The target was 5678_t:CDS:1 from Glomeromycetes, possibly a single domain of it: MPLDPEEEKIFHVGEKTKYQFSQVITRYLVKNNLSEAEIANRLGLDKNATAKLLRGYVENFSLDSLIAYVDKLHLPLQQAQSTNADVR

The starting nanobody, numbered sequentially like the target, was: QVQLQESGGGLVQAGGSLRLSCAASGSLSDYFLAGWYRQAPGKEREFVAGIYSVDITDYADSVKGRFTISRDNAKNTVYLQMNSLKPEDTAVYYCAVADRGGLSNYRELSESDGYWGQGTQVTVSS

A model of the two together, with the target as the first chain:
Amino acid sequence: MPLDPEEEKIFHVGEKTKYQFSQVITRYLVKNNLSEAEIANRLGLDKNATAKLLRGYVENFSLDSLIAYVDKLHLPLQQAQSTNADVR
Amino acid sequence: QVQLQESGGGLVQAGGSLRLSCAASGSLSDYFLAGWYRQAPGKEREFVAGIYSVDITDYADSVKGRFTISRDNAKNTVYLQMNSLKPEDTAVYYCAVADRGGLSNYRELSESDGYWGQGTQVTVSS
């Protein structure tokens, strides 16, 4: 059964959010001149998972795992979340 | 093995603009980074701009605010938009790609770590 329009919107937001976490982690790697092996070691990931993470192939990562990775690197979680809005 | 072809170079007056293109024979999405480097006569090749996977960008201090790197994966092409050009931007500009982020110094990509184009001349007259 195909997703109804509301379910499809929720799925898209979730995948966009996971991609944004990949961007935060990749930016950290680039800015700090870290190798993929160094990031893999800090996150407890194997080579293949790390390569996918850094290339934005995040469909098989859970949002909870990505949040934990950003936290392990001591990065601000607010910058990585697409839905983090203050009451204005 | 990917083949890279730069285009868009030429002669331009100071303050002018050029857009360089780097067309790849294969899928650019397979590469962790694509970048532009330049070499002026009598100088070592230097990093200009890089675009990494997930669209993270980096620039040499000398070009920040003037140059913009971008990528179009559907066309397998990397671009360098160069604005407010100065005579000191005169150089041969090379594009390069590398297929992994295991490199410890992304700004100093070696010839063995990536695939390189043949270069395009940019000359900025005063």

Nothing was tested at the bench, and all the structures and changes in binding described here came from computation.

Round 1 changed the nanobody's Asp99 to Trp and Gly101 to Tyr, and predicted affinity fell sharply. These CDR3 residues had made backbone hydrogen bonds to the target's Arg55 and Glu36, respectively. The variant could not be placed reliably, perhaps because the loop had no room for such bulky rings.

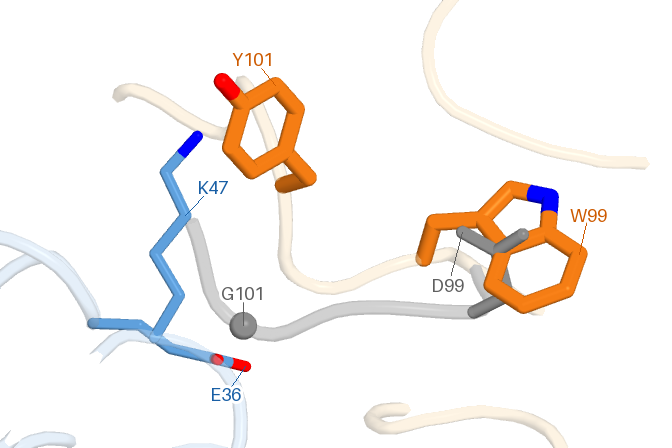
Asp99 to Trp and Gly101 to Tyr, overlaid on the starting pose near Glu36 and Lys47, with old side chains gray, new ones orange and target residues blue. Each close-up shows one of several predicted models, with close polar atoms joined by dashes; the text goes by what most predictions agree on, which may be fewer bonds.

In round 2, Val54 to Asn and Glu108 to Asn were predicted to improve binding, and the variant became the baseline. Val54, in CDR2, had rested against the target's Tyr19, Gln23, Thr26 and Arg55. Asn kept much of that contact and added hydrogen bonds, notably to the target's Ser22 and Thr26 hydroxyls and Leu54 backbone, while the binder's Asp55 gained one to Tyr19. Position 108 made no lasting contact either way, so the likelier cause was an amide satisfying polar groups that valine could not.

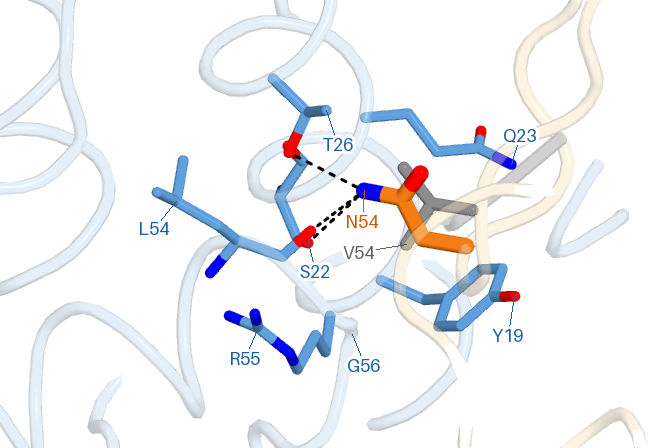
Val54 to Asn among the target's Tyr19, Ser22, Gln23, Thr26, Leu54 and Arg55.

Round 3 combined Ile56 to Val with Asp58 to Tyr in CDR2. Predicted affinity rose, and both replacements were carried forward. Val56 lay against the target's Gln23, Thr26 and Arg27 just as Ile had. Asp58 had only grazed the target's Val30, whereas Tyr covered Val30 and Lys31, a plausible gain from laying a ring on nonpolar carbon. The binder's Tyr106 also traded the target's Leu34 for Glu36.

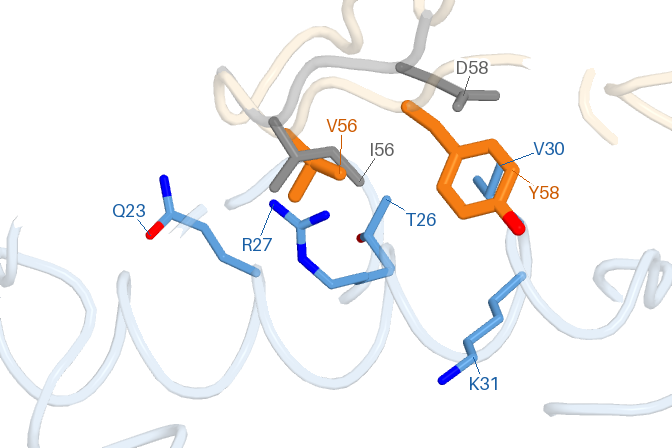
Ile56 to Val and Asp58 to Tyr beside the target's Gln23, Thr26, Arg27, Val30 and Lys31.

With Asn54 to Leu and Gly101 to Leu in round 4, predicted binding was weaker, so the baseline stood. Leucine at 54 still touched the target's Tyr19 and Gln23 but could not reproduce the amide's hydrogen bonds, which probably explained some of the loss. Leu101 merely brushed the target's Glu36, and the binder's Tyr106 lost its hold on that residue.

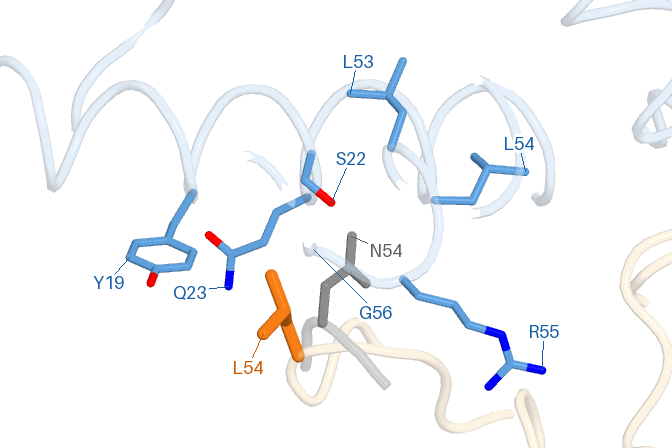
Asn54 to Leu near the target's Tyr19, Ser22, Gln23 and Gly56.

Tyr52 to Gly and Tyr106 to Phe, in round 5, were expected to reduce affinity greatly. Tyr52 had covered the target's Thr26 and Val30, while Tyr106 had leaned on Leu29 and hydrogen bonded to Glu36. Without the first ring and the second hydroxyl, no dependable pose emerged, and the two losses could not be separated.

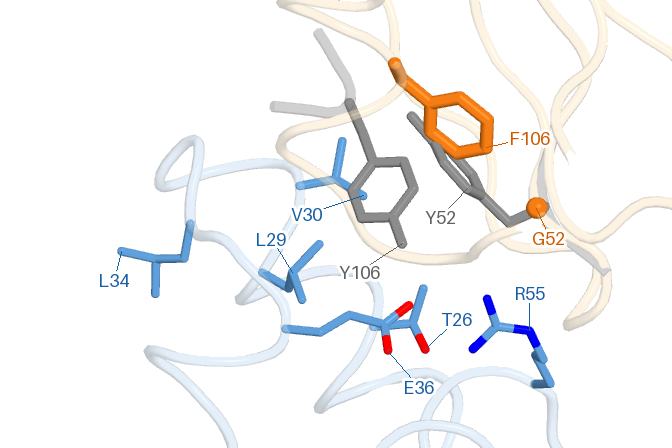
Tyr52 to Gly and Tyr106 to Phe, overlaid on the baseline pose by the target's Thr26, Leu29, Val30 and Glu36.

Round 6 took Leu103 to Gly and Asn105 to Thr in CDR3. Predicted binding was improved, giving a new baseline. Position 103 only skimmed the target's Ser35 before and after. Thr105 kept the hydrogen bond to the target's Asn33 and also settled against Asn33, Leu34 and Ser35, as suits a side chain with both a hydroxyl and a methyl. The binder's Asp99 gained a salt bridge to the target's Arg55, possibly because glycine let the loop relax.

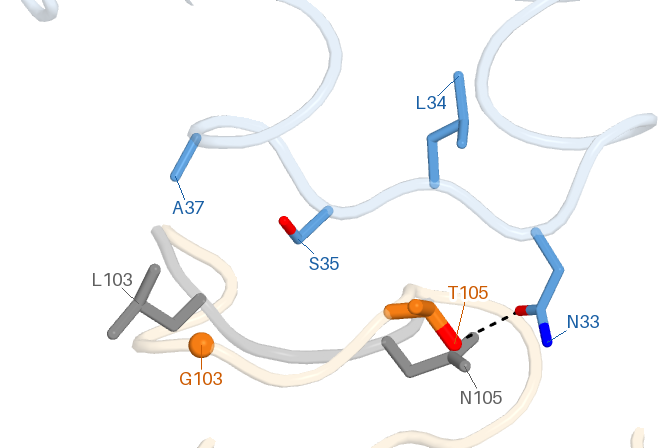
Leu103 to Gly and Asn105 to Thr along the target's Asn33, Leu34 and Ser35.

In round 7, Ser53 to Asn and Tyr58 to Gly made predicted binding much weaker. Glycine gave up the ring's contact with the target's Arg27, Val30 and Lys31, and the nanobody shifted. Asn53 reached the target's Arg55 and Tyr57, where Ser had made little contact, but the binder lost the Asp99 salt bridge and Phe32's contact with the target's Thr26.

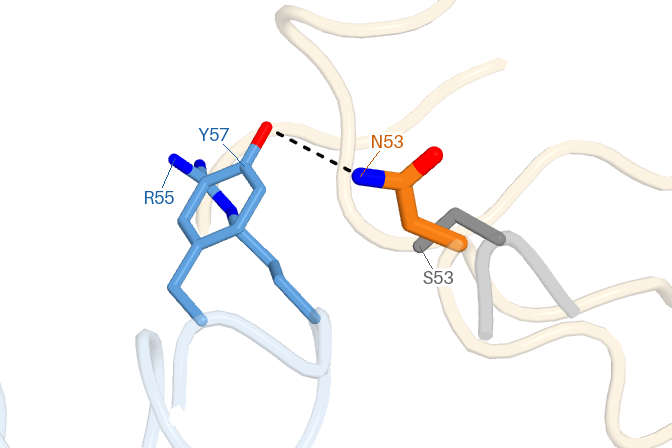
Ser53 to Asn beside the target's Arg55 and Tyr57.

Round 8 paired Ser53 to Gly with Tyr58 to Asp, and predicted affinity fell. Gly53 stayed marginal, as Ser had been. Asp58 touched the target's Val30 but not Arg27 or Lys31, despite their opposite charge, and the binder's Phe32 again left the target's Thr26. Together with rounds 3 and 7, this suggested that surface coverage mattered more than charge at 58.

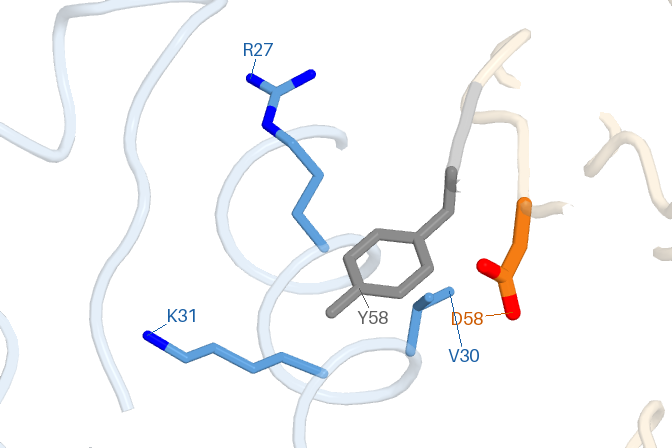
Tyr58 to Asp facing the target's Arg27, Val30 and Lys31.

Ser104 to Asn and Tyr106 to Leu were predicted to impair binding in round 9. Position 104 remained at the fringe of the target's Ser35. Leu106 kept no stable contact where Tyr had spanned the target's Leu29 and Glu36, so it probably lacked both the reach and the polar tip for that site.

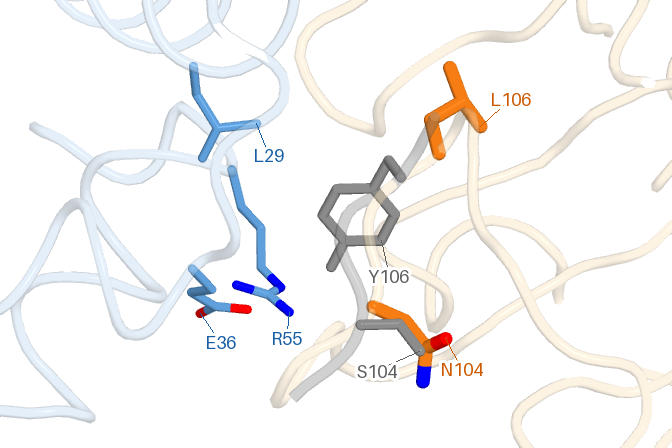
Ser104 to Asn and Tyr106 to Leu, with the target's Leu29, Glu36 and Arg55.

Round 10 introduced Asp55 to Tyr and Asn108 to Leu, and predicted affinity dropped steeply. Asp55 had hydrogen bonded to the target's Tyr19, whereas the new ring only grazed Tyr19 and Gln23. Leu108 came to rest on the target's Asn33, which Asn108 had hardly reached. The lost bond may have contributed, but the contacts did not explain so large a fall.

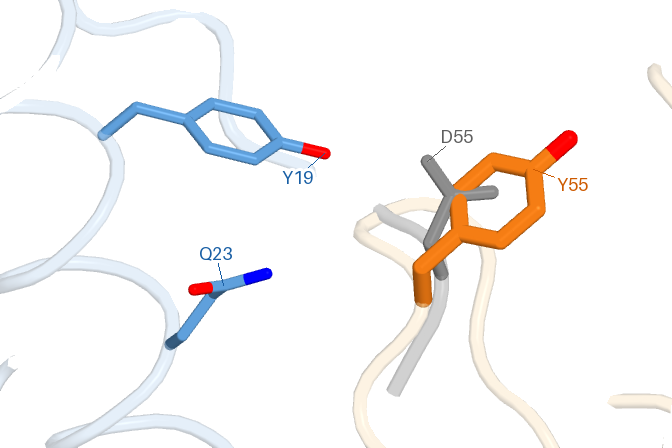
Asp55 to Tyr next to the target's Tyr19 and Gln23.

After Tyr52 to Phe and Ser53 to Asn in round 11, predicted binding was essentially unchanged, and the baseline was kept. Phe52 covered the target's Thr26 and Val30 just as Tyr had, implying that the ring mattered and the hydroxyl did not. Asn53 hardly met the target. Its being tolerated here pointed to Tyr58 to Gly as the main trouble in round 7.

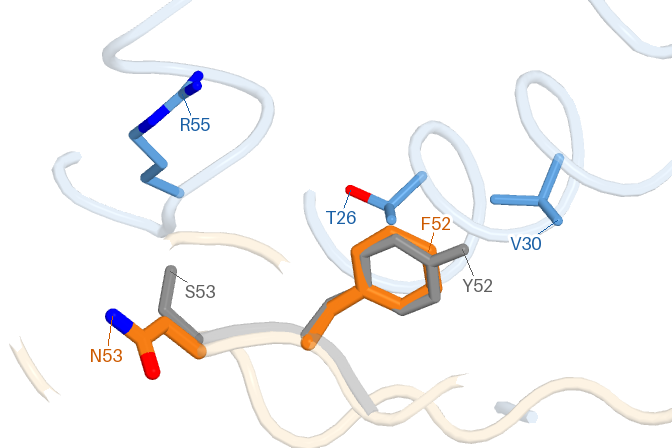
Tyr52 to Phe and Ser53 to Asn near the target's Thr26, Val30 and Arg55.

Round 12 changed Asp99 to Arg and Tyr106 to Phe, a pair predicted to impair binding severely. Asp99 had held the target's Arg55 through a backbone hydrogen bond and a salt bridge, and Arg99, now of like charge, kept neither. Phe106 could not hydrogen bond to the target's Glu36 and moved from Leu29 to Val30. Either loss could have been costly.

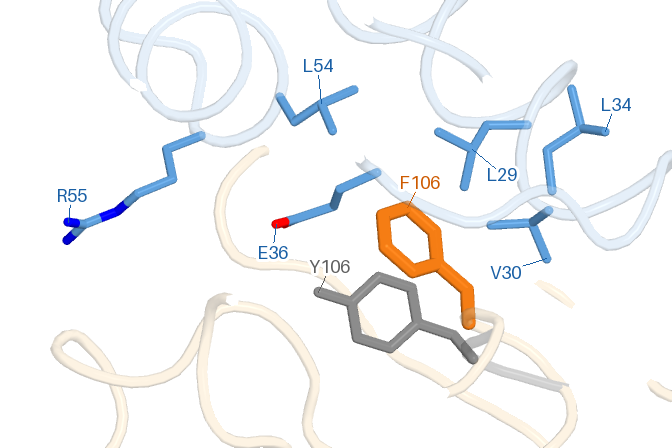
Tyr106 to Phe among the target's Leu29, Val30, Leu34 and Glu36.

Predicted binding was reduced by Asn54 to Ser and Arg100 to Glu in round 13. Ser54 kept its backbone bond to the target's Gln23 but lost the bonds to Ser22, Thr26 and the Leu54 backbone, presumably being too short. Glu100 removed a positive charge close to the target's Lys47 and Arg55 but formed no salt bridge, and any benefit failed to compensate.

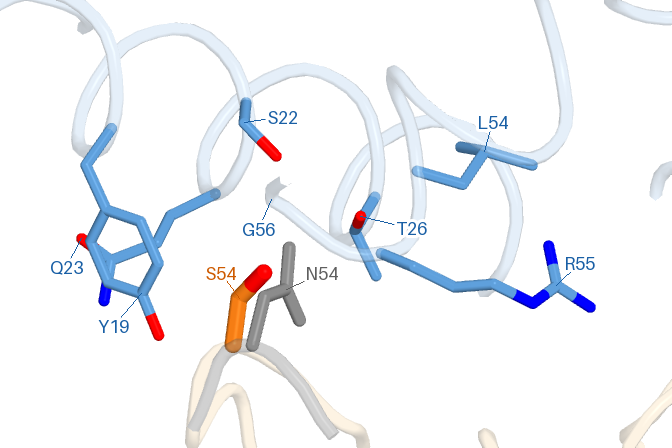
Asn54 to Ser with the target's Tyr19, Ser22, Gln23, Thr26 and Leu54.

Round 14 tested Phe32 to Gln and Arg107 to Asn, and predicted binding was far weaker. Phe32, in CDR1, had lain across the target's Thr26, Leu54 and Arg55, while Gln kept only Arg55, albeit with a hydrogen bond. Arg107 had bonded to the target backbone at Val30 and Lys31, but the shorter Asn only touched Asn33. Both replacements thus gave up likely anchors.

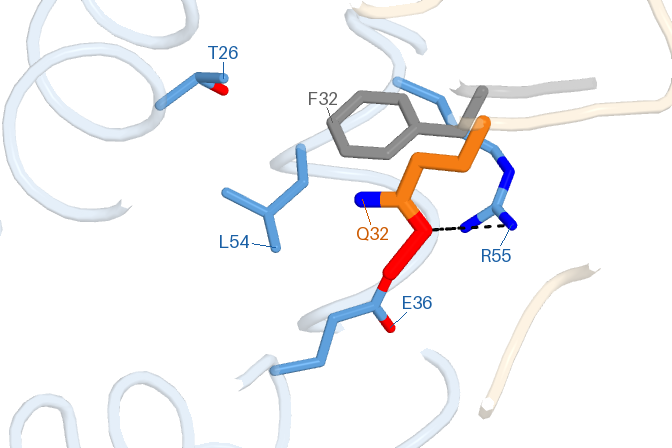
Phe32 to Gln near the target's Thr26, Leu54 and Arg55.

In round 15, Val56 to Thr and Gly103 back to Leu were expected to reduce affinity heavily. Val56 had sat against the target's Gln23, Thr26 and Arg27, while Gly103 had been peripheral, and the variant found no trustworthy pose. Leu103 had been compatible with earlier baselines, so suspicion fell on putting a hydroxyl where Val and Ile offered carbon, though this was not isolated.

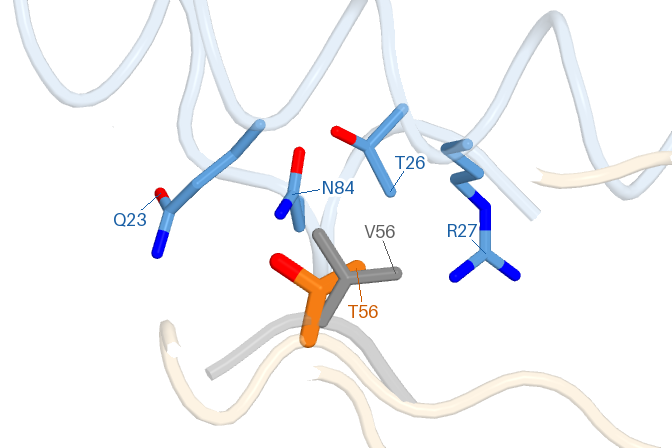
Val56 to Thr, overlaid on the baseline pose at the target's Gln23, Thr26 and Arg27.

Round 16 brought Phe32 to Trp and Arg100 to Phe, and predicted affinity fell a long way. Trp32 left the target's Thr26, Leu54 and Arg55 for Leu29. Phe100 spread over the target's Glu36, Ala51, Leu54 and Arg55, but the binder's Tyr106 lost Glu36 and its Asn54 lost the bond to Ser22. The new rings seemed to displace good contacts rather than add to them.

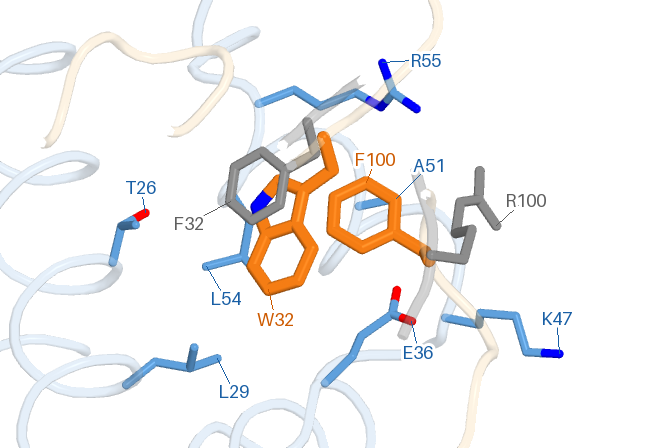
Phe32 to Trp and Arg100 to Phe by the target's Thr26, Leu29, Glu36, Ala51, Leu54 and Arg55.

With Asn54 to Trp and Thr57 to Lys in round 17, predicted binding was greatly reduced. Trp54 abandoned the hydrogen-bond network for the target's Thr26, Leu29, Val30 and Leu54. The nanobody shifted, pulling its Phe32 off its usual patch, probably because the indole could not fit where the amide had. Lys57 made no lasting contact, and Thr had made little.

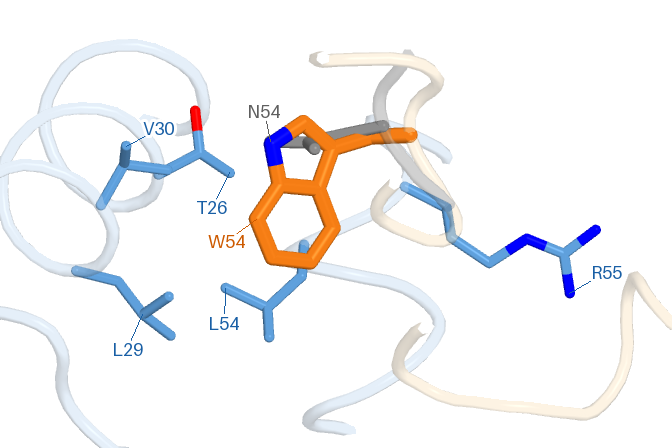
Asn54 to Trp near the target's Thr26, Leu29, Val30 and Leu54, with the baseline nanobody overlaid on the variant's pose.

The best design was therefore that of round 6, carrying Val54 to Asn, Ile56 to Val, Asp58 to Tyr, Leu103 to Gly, Asn105 to Thr and Glu108 to Asn. Its interface was modelled with confidence, and its predicted binding was far stronger than at the start.

Its sequence was: QVQLQESGGGLVQAGGSLRLSCAASGSLSDYFLAGWYRQAPGKEREFVAGIYSNDVTYYADSVKGRFTISRDNAKNTVYLQMNSLKPEDTAVYYCAVADRGGGSTYRNLSESDGYWGQGTQVTVSS

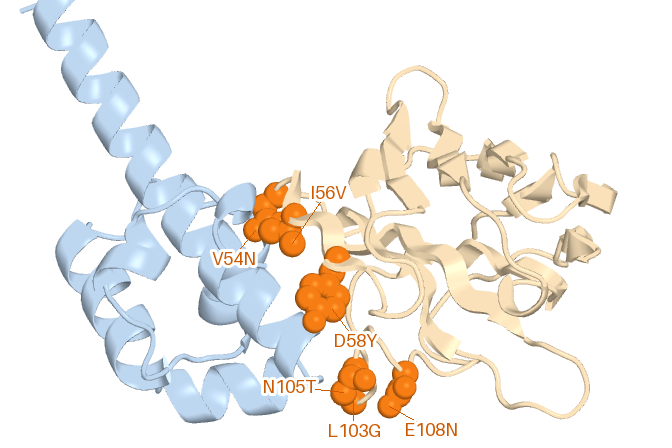
The whole final complex, with the target pale blue, the nanobody pale orange and side chains that differ from the start as orange spheres.

Although replacements always came in pairs, the predictions favored a consistent pattern. The target's helical face from Gln23 to Lys31 was best covered by Tyr or Phe at binder position 52, Val or Ile at 56 and Tyr at 58, with Phe32 bridging to the target's Leu54 and Arg55. The polar site around the target's Tyr19, Ser22 and Thr26 preferred Asn at 54 over Val, Leu, Ser or Trp, with Asp55 alongside. In CDR3, the predictions favored Asp99 opposite the target's Arg55, Thr105 on its Asn33 to Ser35 loop, Tyr106 reaching its Glu36 and Arg107 bonding to the backbone at the helix end. They argued against stripping the rings from 52, 58 or 106, reversing the charge at 99, and adding bulk at 32, 54, 55 or 99 to 101.